How does a binder grip a patch of β-strands where long, positively charged side chains lie among hydrophobic ones, with a loop at the edge offering hydrogen bonds? Covering such a surface means displacing water from polar groups as well as greasy ones. That was the problem facing a nanobody directed at a carboxypeptidase regulatory-like domain-containing protein from Photobacterium.

The target sequence, possibly one domain of that protein, was: MLKLTGTMIAATVLLSSPVMADLNLDVTPQNEGAWVKVSENGAPASNVTITTNVPGTGSFTTDEHGRAYVTIASNRSGSVKFRAMDVEGNLAYKSALISKDK

The nanobody began as: QVQLVESGGGLVQSGDSLRLSCTASGRISSIYFSGWYRQAPGKRRELVADIADTGNAVYADSVKGRFTISRDNTKDTVYLQMNSLKPEDTAVYYCNAVTDNLSYQYWGKGTQVTVSS

Modelled complex:
């Protein structure tokens, strides 16, 4: 964990990841949506909030097996960025192509 | 690579407002997510708010209704409007950005916010 001192001006800029849970987000595309699966430190992660960068899609919560089905509100196929947020505020992201065959 | 510079921190009184800004520079293709975290002495860094390129935001429960995250994609800048500040909001505030490599987060150096009673 890199802890910055209380100075307003940055001292040495170190590129590091903060100490975080090993939050892993898997996305399996389906027609018009995706199955998501979240694990934390190798175990299913329940109560994880799943959102996307697609307006109108809303949010979804993983079940006791770490899974949720996300229905994408877009009318067109495209890359969707998924965001997982666990109850402690840890974030994970994943991109997937979601087909909207018409 | 990507450099993030925060501004707008300072010392204020309980009940005051502050607006933080975070501007990205360098070789930037797209910022898909950007947000604010904070860390008070002796505590874990915690999420404050995160906003997608399309405007979809999430907030920590402790700041809902008081803080608003927004972004200006033409300036590669993300903002945190902090209203009704409390001493408990005292922390170093860090911005981050997630670009094409969604497994990697760029971090700013932080800006101090101190709220006196």
């Amino acid at each position: 964990m890199l802890k910055l001192t209380g100075t307003m001006i940055a001292a040495t800029v170190l590129l590091s990841s903060p100490v975080m849970a090993d939050l892993n987000l898997d996305v399996t595309p389906q027609n018009e949506g995706a199955w998501v699966k979240v694990s934390e430190n190798g175990a299913p992660a329940s109560n994880v909030t799943i959102t996307t960068n697609v307006p109108g899609t809303g949010s979804f919560t993983t079940d006791e097996h770490g899974r949720a089905y996300v229905t994408i509100a877009s009318n067109r196929s495209g890359s969707v960025k998924f965001r997982a947020m666990d109850v402690e505020g840890n974030l994970a992201y994943k991109s997937a192509l979601i087909s909207k065959d018409k | 690579q990507v450099q993030l510079v925060e501004s707008g921190g300072g010392l204020v009184q309980s009940g005051d407002s502050l607006r933080l800004s975070c501007t990205a520079s360098g070789r930037i293709s797209s910022i898909y997510f950007s947000g604010w975290y904070r860390q008070a002495p002796g505590k874990r860094r915690e999420l404050v708010a995160d906003i997608a390129d399309t405007g979809n935001a999430v907030y920590a429960d402790s700041v809902k209704g008081r803080f608003t995250i927004s972004r200006d994609n033409t300036k590669d800048t993300v903002y945190l409007q902090m209203n009704s500040l409390k001493p408990e909001d005292t922390a170093v505030y860090y911005c981050n950005a997630v670009t094409d490599n969604l497994s990697y987060q760029y971090w700013g150096k932080g800006t101090q916010v101190t709220v006196s009673s």

Residues are numbered sequentially along each chain, not by an antibody scheme. Every structure and verdict here came from computation, not from measurement.

At the outset, the binder's CDR1 lay against target Lys81, Arg83 and Tyr93, its CDR2 reached from the loop around target Asn53 onto the strands, and its CDR3 covered target Tyr93 to Ser95. In the framework, Leu47 rested on target Met85, Gly89 and Leu91, and Arg44 paired with target Glu88. Each step made one change to the reference, meaning the best design so far.

We began with Asp53→Glu in CDR2, where the binder's aspartate hydrogen-bonded to the target's Asn53. In terms of predicted binding, this was a large setback. Glutamate kept the hydrogen bond, so the contacts did not explain the loss, though its extra methylene may have fitted awkwardly.

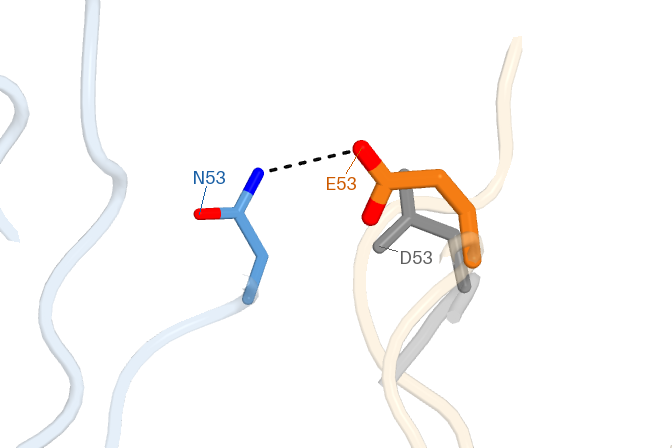
Binder Asp53→Glu beside target Asn53, with the old side chain gray, the new one orange and the target blue. These views use one predicted model apiece and draw its polar contacts as dashes; some don't hold up in repeat predictions, and the text doesn't count them.

Asp53→Asn put an amide in place of that same hydrogen-bonding acid. With this change, recognition of the target was expected to deteriorate sharply. The nanobody could no longer be placed reliably, and since asparagine is nearly the same shape, the charge probably mattered.

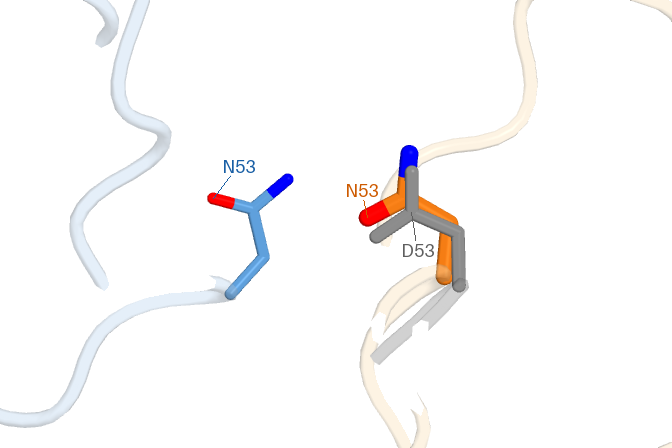
Binder Asp53→Asn, overlaid on the reference pose, with target Asn53.

Phe33→Leu altered a CDR1 ring that lay against target Lys81, Arg83 and Tyr93. The computed outcome was a heavy loss of binding. No dependable pose emerged. Leucine is hydrophobic too, but presumably could not replace an aromatic face between two cations and another ring.

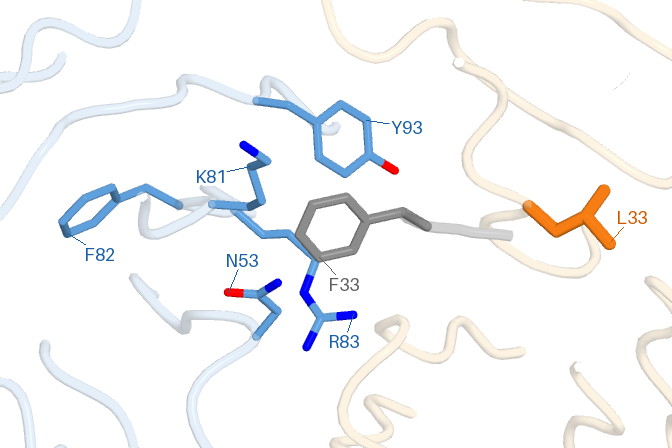
Binder Phe33→Leu, overlaid on the reference pose, with target Lys81, Arg83 and Tyr93.

Asp53→Thr returned to the binder's partner for target Asn53. When it was applied, modelled contact with the target weakened greatly. The binding geometry became uncertain. Taken together, the three replacements suggested a need for both aspartate's charge and its short reach.

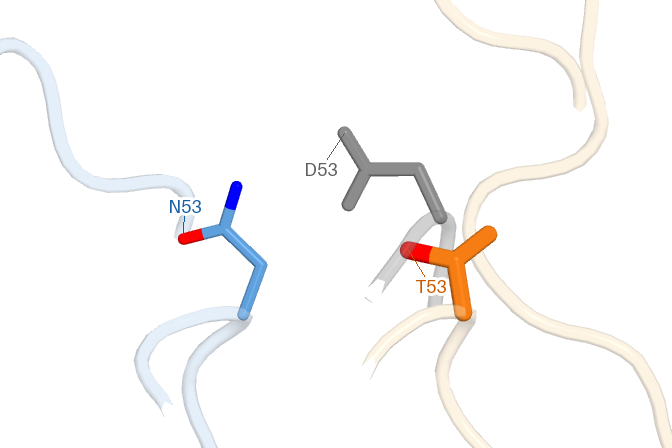
Binder Asp53→Thr beside target Asn53.

Next door, Thr54→Val replaced a residue that touched target Asn53 and Pro55 and hydrogen-bonded to the backbone of the former. When it was introduced, the predicted complex was weaker. Valine preserved the packing but lost the hydrogen bond, which pointed to threonine's hydroxyl as the useful part.

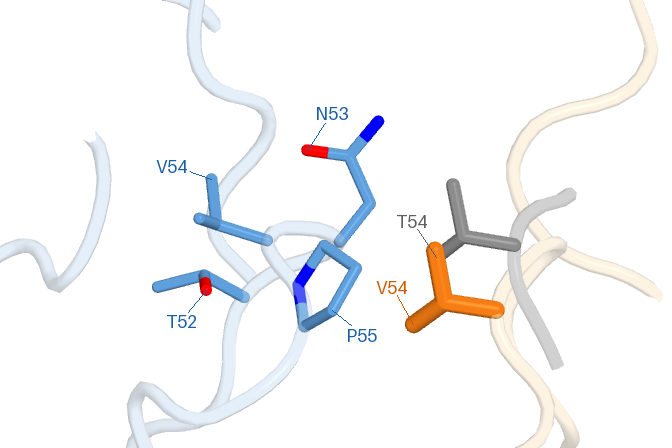
Binder Thr54→Val with target Thr52, Asn53, Val54 and Pro55.

Ala52→Ser added a hydroxyl to a small CDR2 side chain resting on target Asn53. As a result, predicted affinity increased, and this design became the reference. Serine kept that contact, the pose shifted, and binder Asn56 now met target Thr51. No hydrogen bond from the serine to the target appeared, so the benefit may have come from reseating the loop.

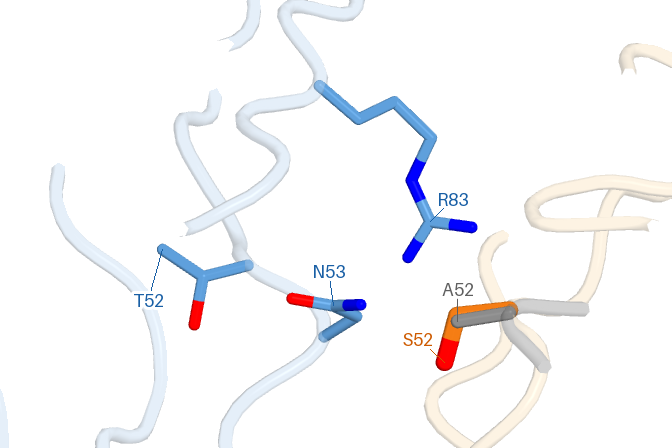
Binder Ala52→Ser with target Thr52, Asn53 and Arg83.

Ser52→Trp then put an indole where the serine met target Asn53. For modelled binding, this was a long way backward from the reference. No trustworthy arrangement was found, most likely because so large a ring had no room there.

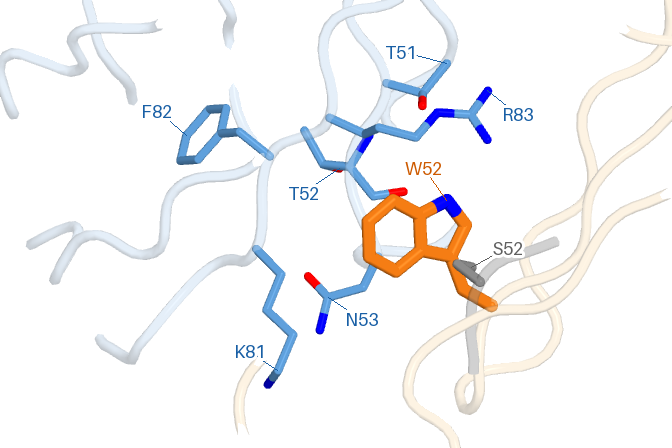
Binder Ser52→Trp with target Thr51 to Asn53 and Lys81 to Arg83.

Asp50→Val changed a CDR2 residue that formed a salt bridge and a backbone hydrogen bond with target Arg83, hydrogen-bonded to target Tyr93 and touched target Leu91. Once it was made, predicted recognition deteriorated severely. The complex had no convincing pose, plausibly because valine's side chain can neither balance an arginine nor accept a hydrogen bond.

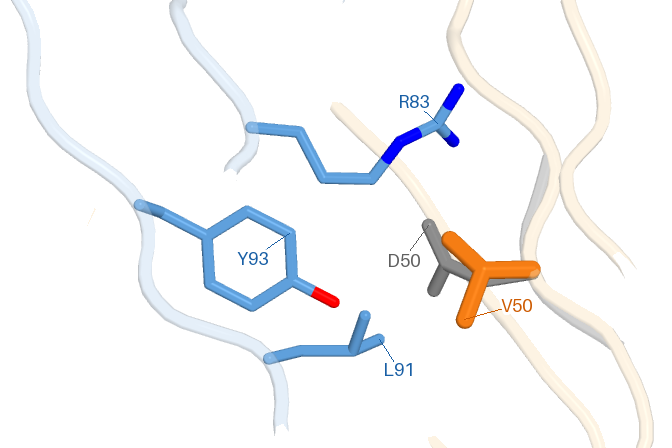
Binder Asp50→Val, overlaid on the reference pose, with target Arg83, Leu91 and Tyr93.

Tyr32→Val exchanged the CDR1 ring that leaned on target Lys81. The outcome was a large predicted loss of binding. Valine touched target Asn53 instead, the pose moved, and binder Asn56 lost its contact with target Thr51 and a hydrogen bond to target Arg83. The tyrosine may therefore have helped keep CDR2 in register.

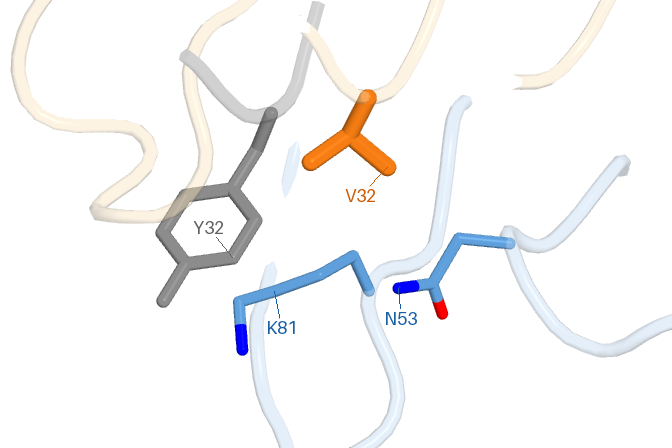
Binder Tyr32→Val with target Asn53 and Lys81.

In CDR3, Val98→His replaced a side chain that sat against target Tyr93. When it was applied, contact with the target was predicted to strengthen, and His98 joined Ser52 in the reference. Histidine still met that tyrosine, while binder Asp50 gained packing against it and binder Leu102 reached target Lys81. A flat, polar ring perhaps suited the tyrosine better and let nearby residues settle closer.

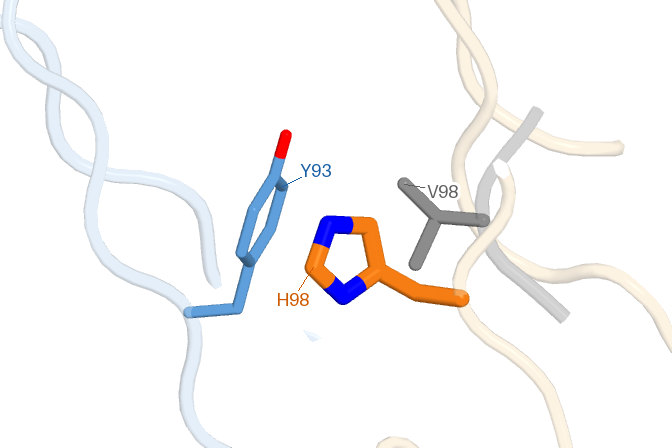
Binder Val98→His beside target Tyr93.

Ser52→Tyr placed a phenol at the serine's contact with target Asn53. With it introduced, the modelled complex was far weaker. Its geometry could not be pinned down, and as with tryptophan, crowding seemed the likely cause.

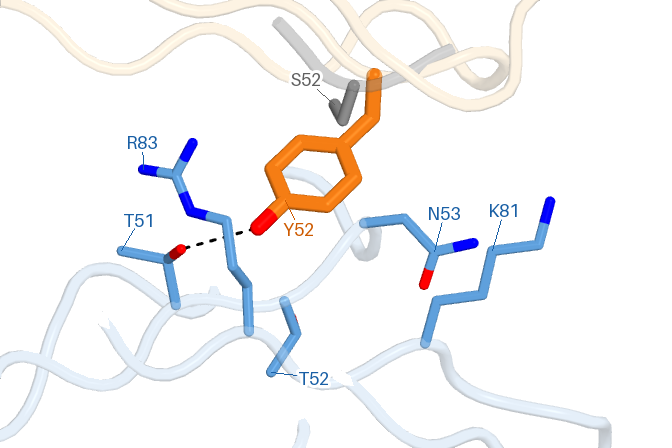
Binder Ser52→Tyr with target Thr51 to Asn53, Lys81 and Arg83.

Tyr32→Trp enlarged the ring lying on target Lys81. As a result, computed affinity fell steeply. Tryptophan kept the lysine contact and even added target Ser95, so the contacts alone gave no explanation. With valine also disfavored, the position appeared to want tyrosine's particular size or its hydroxyl.

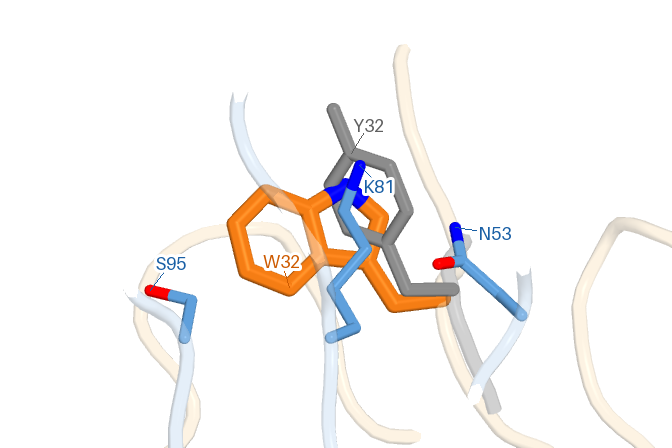
Binder Tyr32→Trp with target Asn53, Lys81 and Ser95.

Ser30→Ile changed a CDR1 residue that had no lasting contact with the target. In terms of predicted binding, it was an improvement, and Ile30 was carried forward with Ser52 and His98. Isoleucine made no persistent contact either. It might have influenced the shape of the loop bearing binder Tyr32 and Phe33, but that was only a guess.

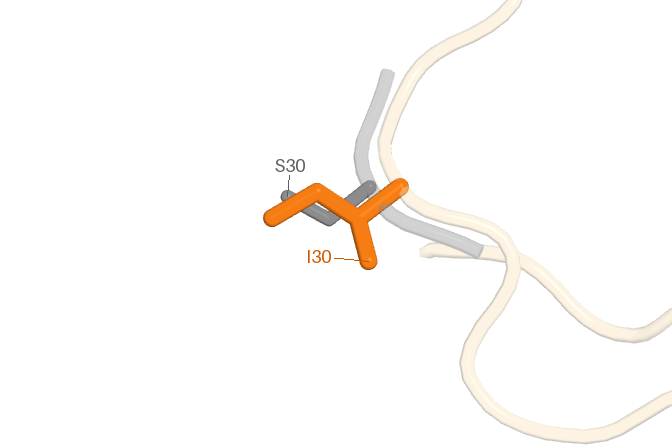
Binder Ser30→Ile, with no target residue near enough to draw.

Phe33→Lys put a flexible cation where the ring met target Lys81, Arg83 and Tyr93. With this change, recognition was expected to deteriorate badly. No credible pose remained. Repulsion from the target's positive charges may have contributed, though the leucine result suggested that losing the ring was enough.

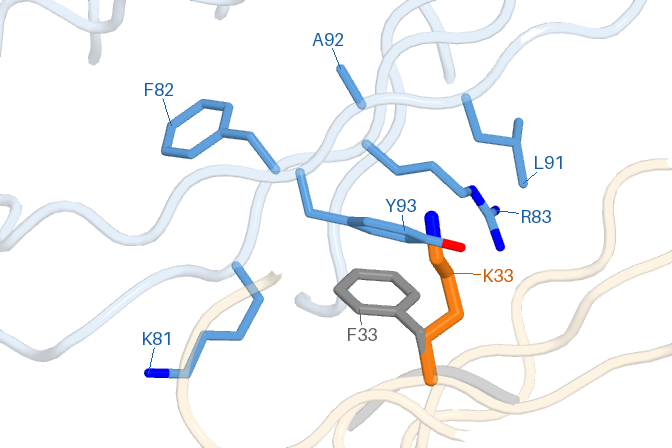
Binder Phe33→Lys, overlaid on the reference pose, with target Lys81, Arg83 and Tyr93.

Asp50→Ser substituted a hydroxyl for the carboxylate of the residue engaging target Arg83, Leu91 and Tyr93. The computed outcome was a major loss of binding. The nanobody's placement was again unreliable. Since neither a polar nor a hydrophobic neutral residue served, the salt bridge was probably central.

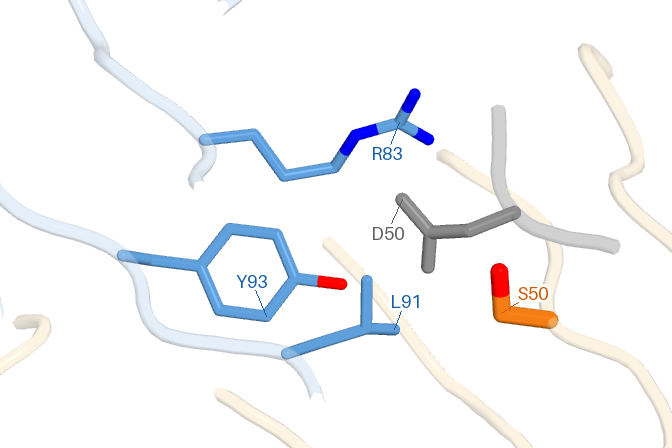
Binder Asp50→Ser with target Arg83, Leu91 and Tyr93.

Tyr59→Phe removed the hydroxyl from a CDR2 residue that only grazed target Met85. When it was applied, predicted binding persisted about unchanged, and the reference kept its tyrosine. Phenylalanine brushed the methionine just as lightly, so the hydroxyl seemed to contribute little.

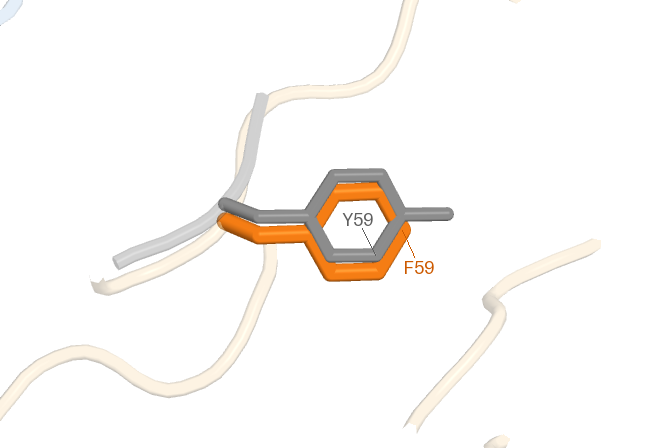
Binder Tyr59→Phe, with no target residue near enough to draw.

Tyr104→Pro altered a CDR3 position with no consistent hold on the target. When it was introduced, the modelled complex was weaker. Proline did not engage the target either, so the effect was presumably indirect, perhaps a backbone constraint on the loop carrying binder His98 and Leu102.

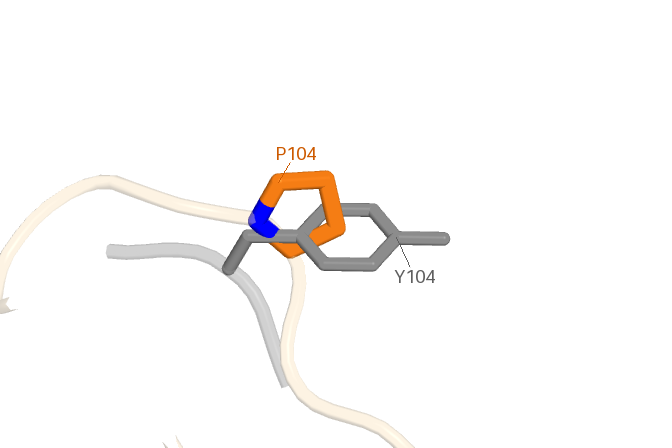
Binder Tyr104→Pro, with no target residue near enough to draw.

The best design thus carried Ser30→Ile/Ala52→Ser/Val98→His. It was predicted to bind far better than the starting nanobody, with a confidently modelled interface.

Its sequence was: QVQLVESGGGLVQSGDSLRLSCTASGRISIIYFSGWYRQAPGKRRELVADISDTGNAVYADSVKGRFTISRDNTKDTVYLQMNSLKPEDTAVYYCNAHTDNLSYQYWGKGTQVTVSS

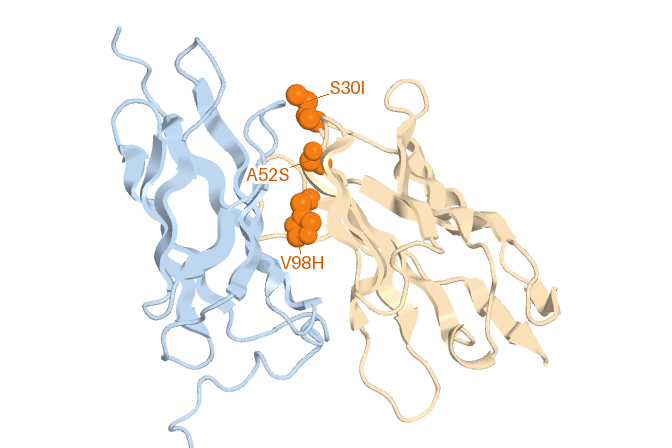
The whole final complex, with the target pale blue, the binder pale orange and the side chains from Ser30→Ile/Ala52→Ser/Val98→His as orange spheres.

So what did this target want from a binder? Over the strands, the predictions favored an acid, Asp50, facing target Arg83 and Tyr93, an aromatic Phe33 against those two and target Lys81, and Tyr32 alongside that lysine. At the loop around target Asn53, they favored a small serine at binder position 52, a short acid at 53 and a hydroxyl at 54. They preferred histidine to valine at binder position 98, against target Tyr93, and isoleucine to serine at 30, for no evident reason. Binder Leu47, Asn56, Val58 and Leu102 completed the interface but were never varied.

The changes to avoid in the binder, by the same predictions, were neutralizing either aspartate, lengthening Asp53, removing the ring of Phe33 or the hydroxyl of Thr54, shrinking or enlarging Tyr32, putting a bulky ring at 52 and placing proline at 104.